The target was the glycosyltransferase family 4 protein from Thermomonas sp. HDW16.

Target sequence: MVKGADFIENAIRALQVAGIRATIHLVGGARVDAYYGAGVQVVRHGHASHQELAEIFGGADCLLLPSRLESFGMVVLEAMAAGMSVIVSDWVGAAALVDHGVNGWRFGDTFEAFLERVLWCADNVDLVRAMRPACVETARRNSWEAYQQRAVNIVRNVTRGS

Starting nanobody, numbered sequentially along the chain: QVQLVESGGGLVQPGGSLRLSCAASGIGFIILIMGWYRQAPGKQRELVARSLYSGTTEYADSVKGRFTISRDNDKSTVYLQMNSLKPEDTAVYYCNIISINTVTQEFYDSWGQGTQVTVSS

Co-folded model of the target and the binder:
Amino acid sequence: MVKGADFIENAIRALQVAGIRATIHLVGGARVDAYYGAGVQVVRHGHASHQELAEIFGGADCLLLPSRLESFGMVVLEAMAAGMSVIVSDWVGAAALVDHGVNGWRFGDTFEAFLERVLWCADNVDLVRAMRPACVETARRNSWEAYQQRAVNIVRNVTRGS
Amino acid sequence: QVQLVESGGGLVQPGGSLRLSCAASGIGFIILIMGWYRQAPGKQRELVARSLYSGTTEYADSVKGRFTISRDNDKSTVYLQMNSLKPEDTAVYYCNIISINTVTQEFYDSWGQGTQVTVSS
Repeated sequence: MVKGADFIENAIRALQVAGIRATIHLVGGARVDAYYGAGVQVVRHGHASHQELAEIFGGADCLLLPSRLESFGMVVLEAMAAGMSVIVSDWVGAAALVDHGVNGWRFGDTFEAFLERVLWCADNVDLVRAMRPACVETARRNSWEAYQQRAVNIVRNVTRGS
Repeated sequence: QVQLVESGGGLVQPGGSLRLSCAASGIGFIILIMGWYRQAPGKQRELVARSLYSGTTEYADSVKGRFTISRDNDKSTVYLQMNSLKPEDTAVYYCNIISINTVTQEFYDSWGQGTQVTVSS
């Protein structure tokens, strides 16, 4: 059972009960049922191309990544390039990109810590949006590492073809 | 487990005022809604006022303009200021909270024991 999917589902339910107005974009197939009120809109995208993710990120304020099980380094960099802050678990590799309170938040892998941060962000949207320059700068500084990953793939294809 | 302690009820003349309070205590929960319901003898329990985490408030039509709900999230306490009290306001007033247990991630609907408010001429 993926622990992060439960966190997202129950955080959405808590936001609805809390009377928070927000739009939640789900990518990758998590299911969430509405529990209270209509203030939280849930938009399911399922599969999303790189371009589709960039469009979603351009319209959003914060990326929620509560899962412990995978590295999300590329997704975090893409979100930050779009000016989004992130909420990530301390236990994922992407946490290394997160400067707590500056371009996002790391949390200690409990639902309580995750939900408290989500509620805080929803209640402090102006402060979250004020992080955009720091997020963009983080993506800029780390773009060379993403380029190196792509360059490795290109070299493999070229040497095989020659 | 959430424990609720209500206070502030009593006997008052028409036109008078009372302030109810309800303090929630316990560990491992986050409070999402706090509010007040009332039940007069022979009637169903009805919503009086509630305050959502967002700050949104809701009032029964019969109390709008006379009652004010407020909450102190730091103390996990909700208040009901009741002004211009009428005999029709006589009831047992119950504190109610909706919370989420942060370990089990289950929602709980918790009720106080009730406090009597009596408005008599």

Every structure and outcome here came from a computer prediction of the interface, and none was measured at the bench.

## Design 1: Thr102 and Phe107

We begin in the binder's CDR3, where p.Thr102Asp and p.Phe107Tyr together sent computed binding sharply down. Thr102 had rested against target Glu112, and Phe107 against target Arg13, Ala14 and Val17. Afterwards, the binder could not be placed reliably. An aspartate might repel the glutamate, and a hydroxyl might fit poorly against the helix, but the pair did not separate these possibilities. The starting nanobody remained the working design.

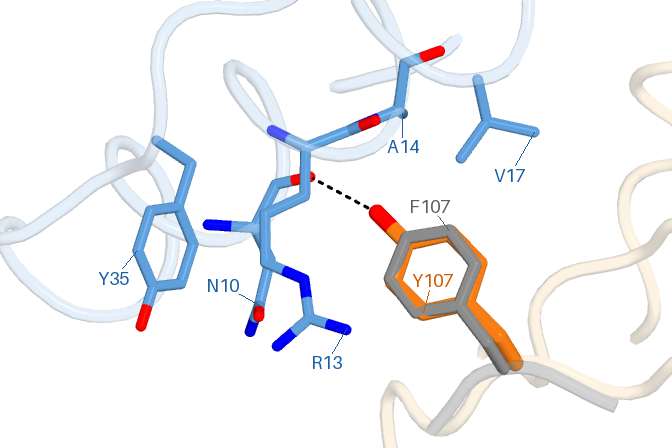
Here is p.Phe107Tyr, with the old side chain gray, the new one orange, and target Asn10, Arg13, Ala14, Val17 and Tyr35 blue. Only one of the repeated predictions is pictured each time, with dashes for its possible hydrogen bonds; the text goes by what most predictions agree on, which may be fewer bonds.

## Design 2: Gly55

In CDR2, p.Gly55Arg was predicted to be tolerated, with no real gain. The glycine had no stable partner, whereas the arginine formed a salt bridge with target Asp123. Such a bridge may only just repay the cost of shedding water and ordering a long side chain. The change was not kept.

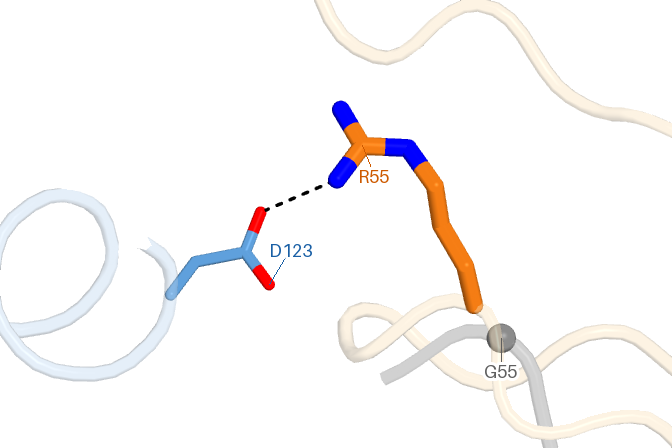
This view shows p.Gly55Arg with target Asp123.

## Design 3: Ile30 and Ser54

The pair p.Ile30Phe and p.Ser54Ala was predicted to be severely damaging. In CDR1, Ile30 had lain against target Leu115 and Glu116. In CDR2, Ser54 had hydrogen-bonded to the backbone of target Ala18 and Gly19 and touched Ile20. No trustworthy complex emerged, so either the bulky ring or the missing hydroxyl could have been responsible.

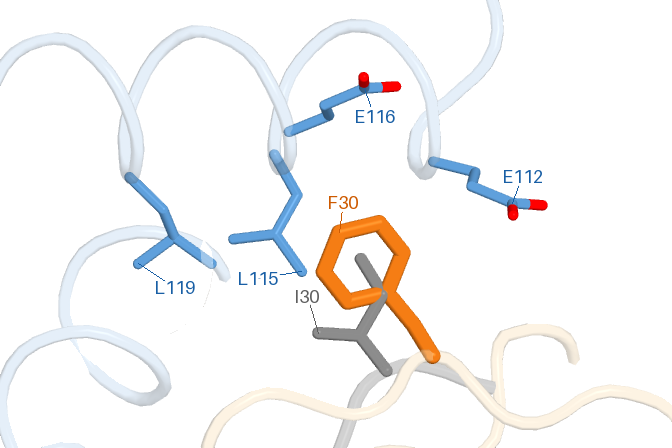
The change p.Ile30Phe appears with target Glu112, Leu115, Glu116 and Leu119.

## Design 4: Gly28

With p.Gly28Arg in CDR1, computed binding went down. The glycine had made no consistent contact, and the variant's placement was uncertain, so contacts did not explain the loss. Possibly the loop relied on glycine's backbone freedom.

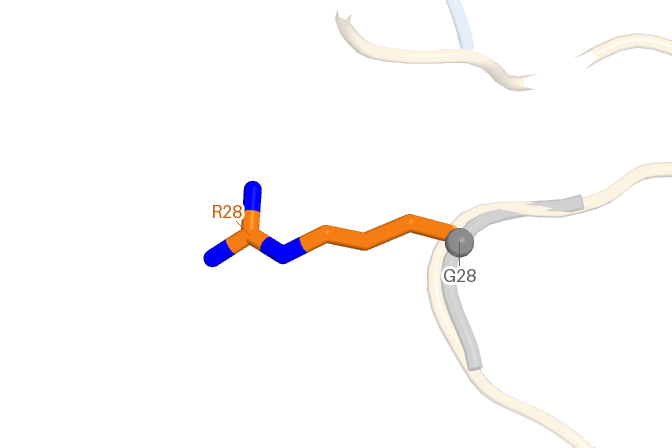
Here is p.Gly28Arg, with no target residue near enough to draw.

## Design 5: Thr102 and Gln105

Back in CDR3, p.Thr102Val came with p.Gln105Met, and computed binding went up. Valine kept threonine's contact with target Glu112 and added Phe111. Methionine gave up glutamine's hydrogen bond to target Asn10, but still lay against Asn10 and Phe111 and also reached Phe7. Nonpolar side chains seemed to suit this aromatic patch, although neither change could take the credit alone. Both entered the working design.

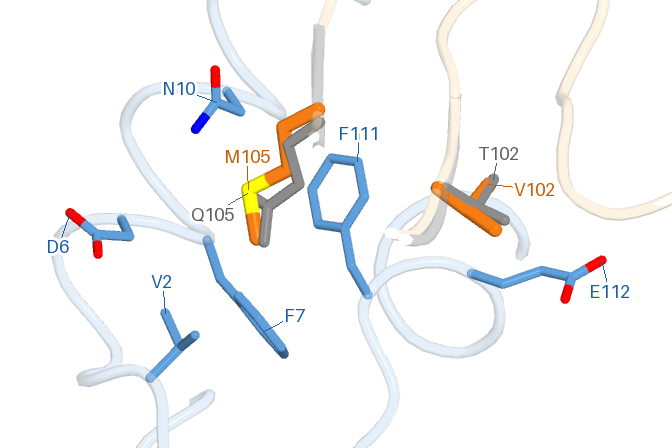
The changes p.Gln105Met and p.Thr102Val appear with target Val2, Asp6, Phe7, Asn10, Phe111 and Glu112.

## Design 6: Phe107

Computed binding held about level with p.Phe107Met. Like the ring before it, this CDR3 methionine covered target Arg13, Ala14 and Val17, suggesting that nonpolar bulk mattered more than aromaticity. The working design kept phenylalanine.

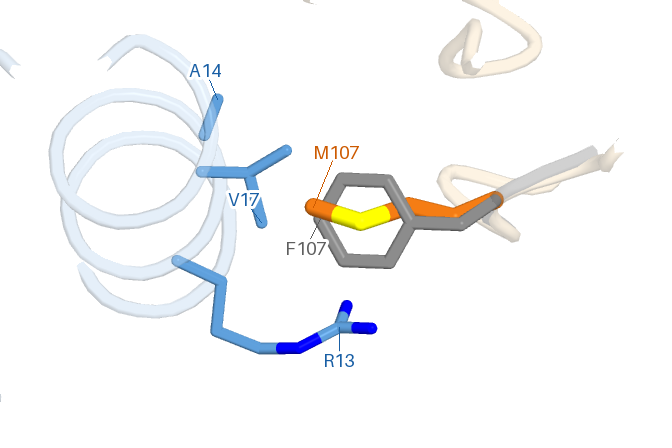
This view shows p.Phe107Met with target Arg13, Ala14 and Val17.

## Design 7: Ile30 and Tyr53

Combining p.Ile30Ser in CDR1 with p.Tyr53Met in CDR2 drove computed binding far down. Ile30 had contacted target Glu112, Leu115 and Glu116. Tyr53 had leaned on target Ala18 and Leu119, with a backbone hydrogen bond to Ala18. The variant had no dependable binding position. Both changes plausibly removed useful packing, but their shares were unknown.

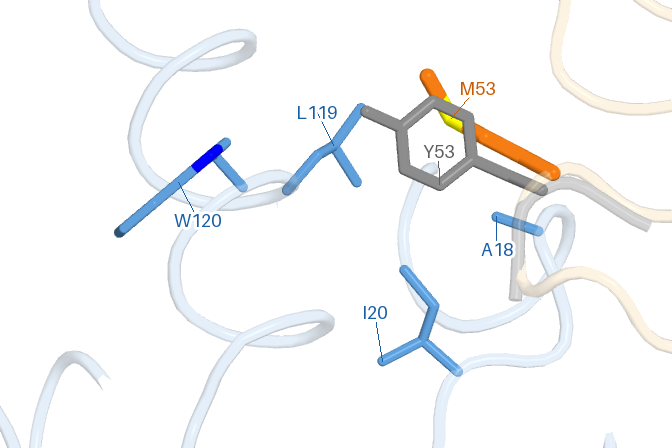
Here is p.Tyr53Met with target Ala18, Ile20, Leu119 and Trp120.

## Design 8: Ser54

The CDR2 change p.Ser54Leu was predicted to be tolerated, without advantage. Serine's hydrogen bonds to the backbone of target Ala18 and Gly19 gave way to leucine packing against target Ile20 and Asp123. Meanwhile, binder Ile30 lost target Glu112, and binder Leu52 lost target Ala18. The new packing may have roughly offset these losses. Serine stayed.

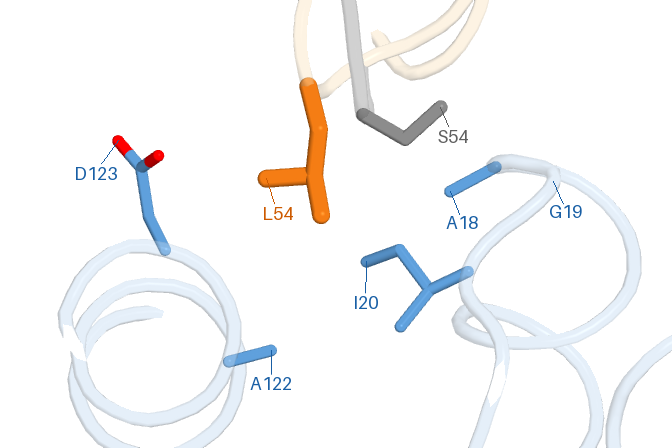
The change p.Ser54Leu appears with target Ala18, Gly19, Ile20, Ala122 and Asp123.

## Design 9: Leu52

Computed binding dropped steeply with p.Leu52Thr, also in CDR2. Leucine had sat against target Ala18, and with threonine the prediction settled on no convincing arrangement. A shorter, more polar side chain that branches near the backbone probably could not fill the same space.

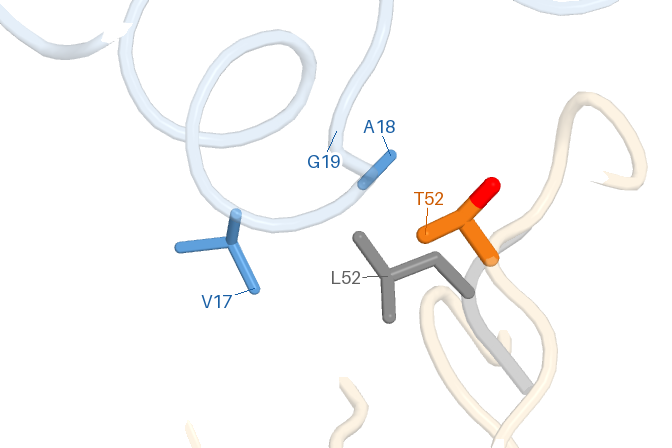
This view shows p.Leu52Thr with target Val17, Ala18 and Gly19.

## Design 10: Leu32

In CDR1, p.Leu32Gln was predicted to be highly damaging. Leucine had covered target Ala14, Val17 and Ala18, whose side chains offer an amide no hydrogen-bonding partner. The variant's position was unreliable, but the cost of burying a polar group on that patch was a likely explanation.

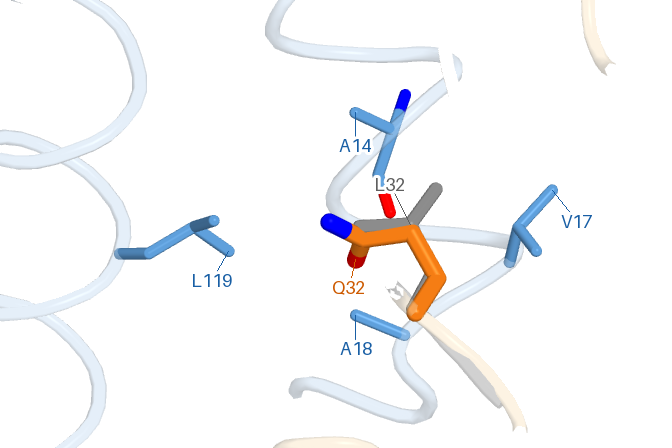
Here p.Leu32Gln is laid onto the earlier design's pose, with target Ala14, Val17, Ala18 and Leu119.

## Design 11: Tyr108

The CDR3 change p.Tyr108Glu was predicted to be advantageous and joined the working design. Neither residue touched the target consistently, although binder Met105 gained a contact with target Val2. An indirect effect on loop shape or charge was possible, but the contacts did not establish a cause.

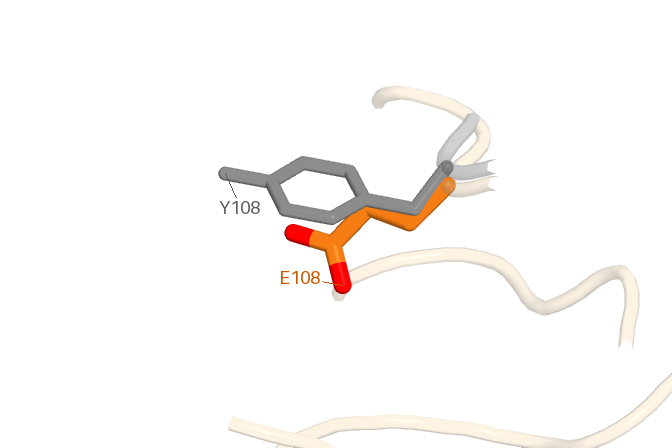
This view shows p.Tyr108Glu, with no target residue within drawing range.

## Design 12: Ile98

With p.Ile98Lys, also in CDR3, computed binding rose. Isoleucine had only grazed target Val17, whereas lysine packed against it. Lysine carries its charge at the end of a long hydrocarbon stem, and that stem may have supplied the extra reach. This change was carried forward too.

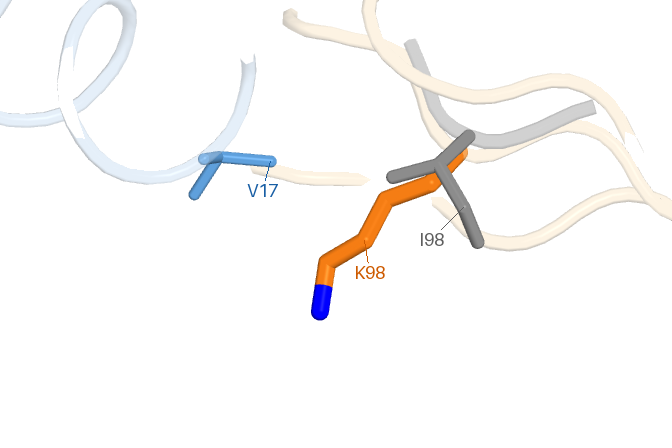
The change p.Ile98Lys appears with target Val17.

## Design 13: Leu52

Swapping isomers in CDR2 through p.Leu52Ile brought computed binding down. Both side chains touched target Ala18 and Gly19, but the neighbours suffered. Binder Tyr53 and Ser54 lost their backbone hydrogen bonds to target Ala18, and Ser54 lost its bond to target Gly19. Isoleucine, like the earlier threonine, branches close to the backbone, which may have disturbed the loop's alignment.

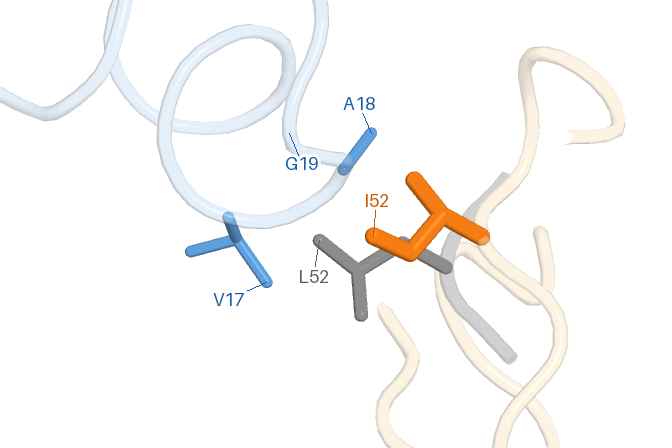
Here is p.Leu52Ile with target Val17, Ala18 and Gly19.

## Design 14: Gly28

The change p.Gly28Arg returned on the updated working design, where it was predicted to be damaging. Arginine merely brushed target Glu112, while binder Ile30 lost that residue and binder Leu52 lost target Ala18 and Gly19. Replacing this CDR1 glycine seemed to shift the binder for little in return.

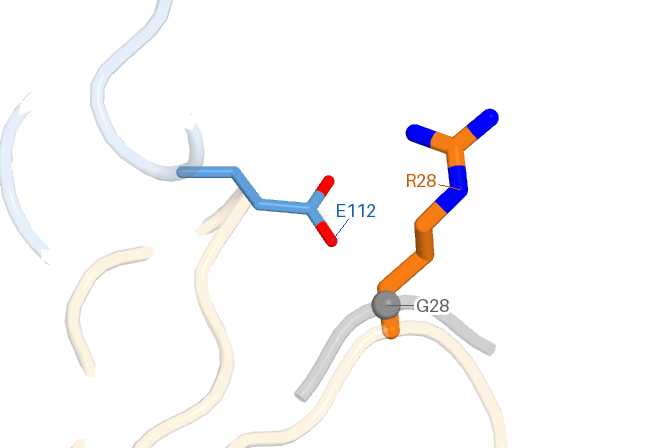
This view shows p.Gly28Arg with target Glu112.

## Design 15: Tyr53

When p.Tyr53Phe removed a hydroxyl from CDR2, computed binding fell. Phenylalanine kept the backbone bond to target Ala18 and the packing against Ala18 and Leu119, and even added target Ile20 and Asp123. Binder Leu52, however, lost target Ala18. These contacts did not clearly explain the decline, and touching more of the target was no guarantee of a better prediction.

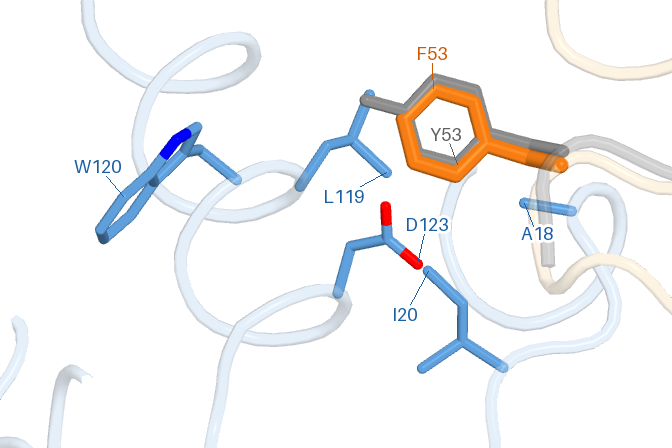
The change p.Tyr53Phe appears with target Ala18, Ile20, Leu119, Trp120 and Asp123.

## Design 16: Phe107

Made on its own, p.Phe107Tyr in CDR3 was predicted to be strongly damaging. Tyrosine hydrogen-bonded to the backbone of target Arg13 and Ala14 and still covered Arg13 and Val17, but no longer packed against Ala14. Over in CDR2, Ser54 lost its bonds to target Ala18 and Gly19, along with its packing against Gly19. Since methionine had been tolerated here, accommodating the hydroxyl was the likely problem. It may also have contributed in the first design.

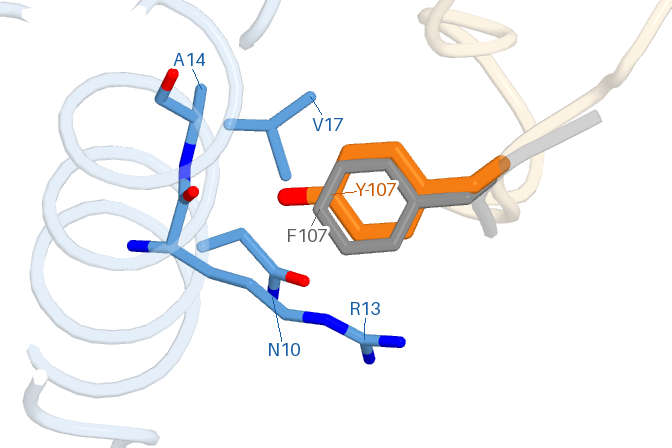
Here is p.Phe107Tyr with target Asn10, Arg13, Ala14 and Val17.

## Design 17: Ile33

In CDR1, p.Ile33Ser left computed binding essentially unchanged. Isoleucine had rested on target Val17, which serine scarcely reached. Binder Ile30 also lost target Glu112, and binder Ser54 lost its bonds to target Ala18 and Gly19. The contacts did not explain why this cost so little, which cautioned against blaming earlier declines on those bonds alone. Isoleucine was retained.

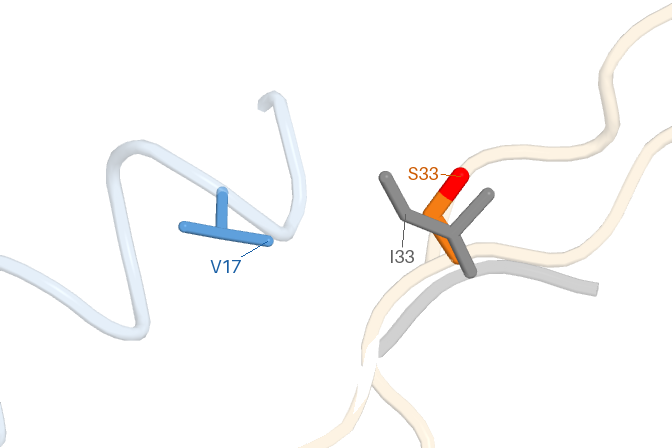
This view shows p.Ile33Ser with target Val17.

## Design 18: Val102

Computed binding went far down with p.Val102Met in CDR3. Both residues touched target Glu112, and the only contact lost was between that glutamate and binder Ile30. Tolerated designs had lost it too, so the size of the drop was unexplained. Perhaps the longer side chain crowded the site.

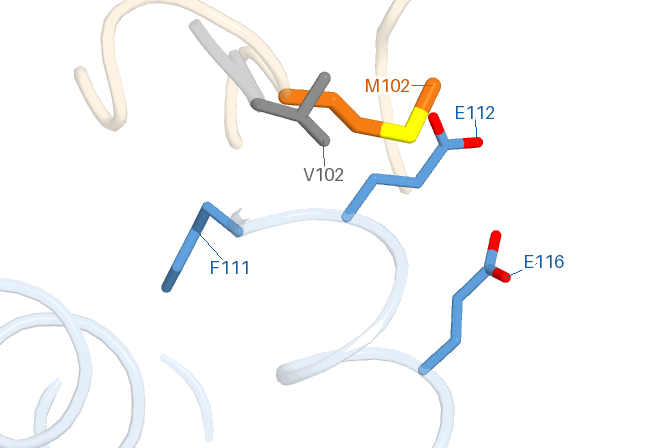
The change p.Val102Met appears with target Phe111, Glu112 and Glu116.

## What the predictions favored

The best overall was design 12, carrying p.Ile98Lys, p.Thr102Val, p.Gln105Met and p.Tyr108Glu. Its computed binding was far above that of the starting nanobody, although its interface was predicted with only moderate confidence.

Final sequence: QVQLVESGGGLVQPGGSLRLSCAASGIGFIILIMGWYRQAPGKQRELVARSLYSGTTEYADSVKGRFTISRDNDKSTVYLQMNSLKPEDTAVYYCNIKSINVVTMEFEDSWGQGTQVTVSS

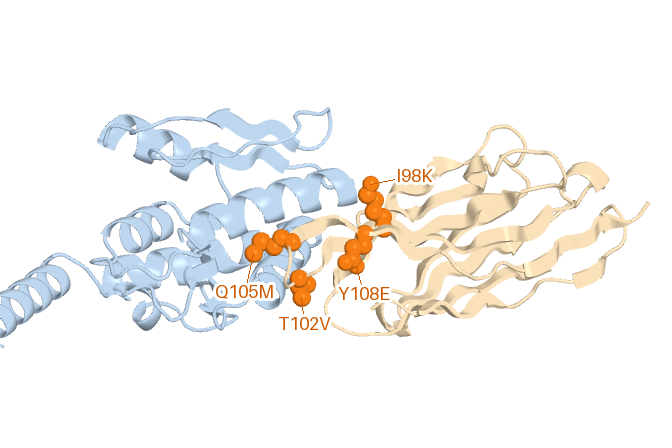
The whole final complex shows the target in pale blue and the binder in pale orange, with side chains that differ from the start as orange spheres.

So what did this target want? The predictions favored nonpolar cover over its helical patch of Ala14, Val17 and Ala18, supplied by binder Leu32, Leu52 and Phe107. Methionine could stand in at 107, and lysine at 98 reached target Val17 better than isoleucine did. At the adjoining target loop, binder Tyr53 and Ser54 supplied backbone hydrogen bonds, with tyrosine preferred to phenylalanine at 53. Binder positions 33, 54 and 55 were more forgiving, each accepting a quite different side chain.

Around target Phe7, Phe111 and Glu112, the predictions favored compact valine at binder position 102 together with flexible, nonpolar methionine at 105. The binder's Ile100, never varied, also covered target Phe111, while its Ile30, replaced only in damaging pairs, lay against target Leu115 and Glu116. Glutamate was preferred to tyrosine at binder position 108 despite having no stable contact.

The binder changes to avoid, by these predictions, were a polar amide at 32, branching near the backbone at 52, a ring hydroxyl at 107, a long methionine at 102 and arginine in place of Gly28. A new hydrogen bond or salt bridge was not enough to raise computed binding, and well-fitted packing along the target's helices appeared to matter more.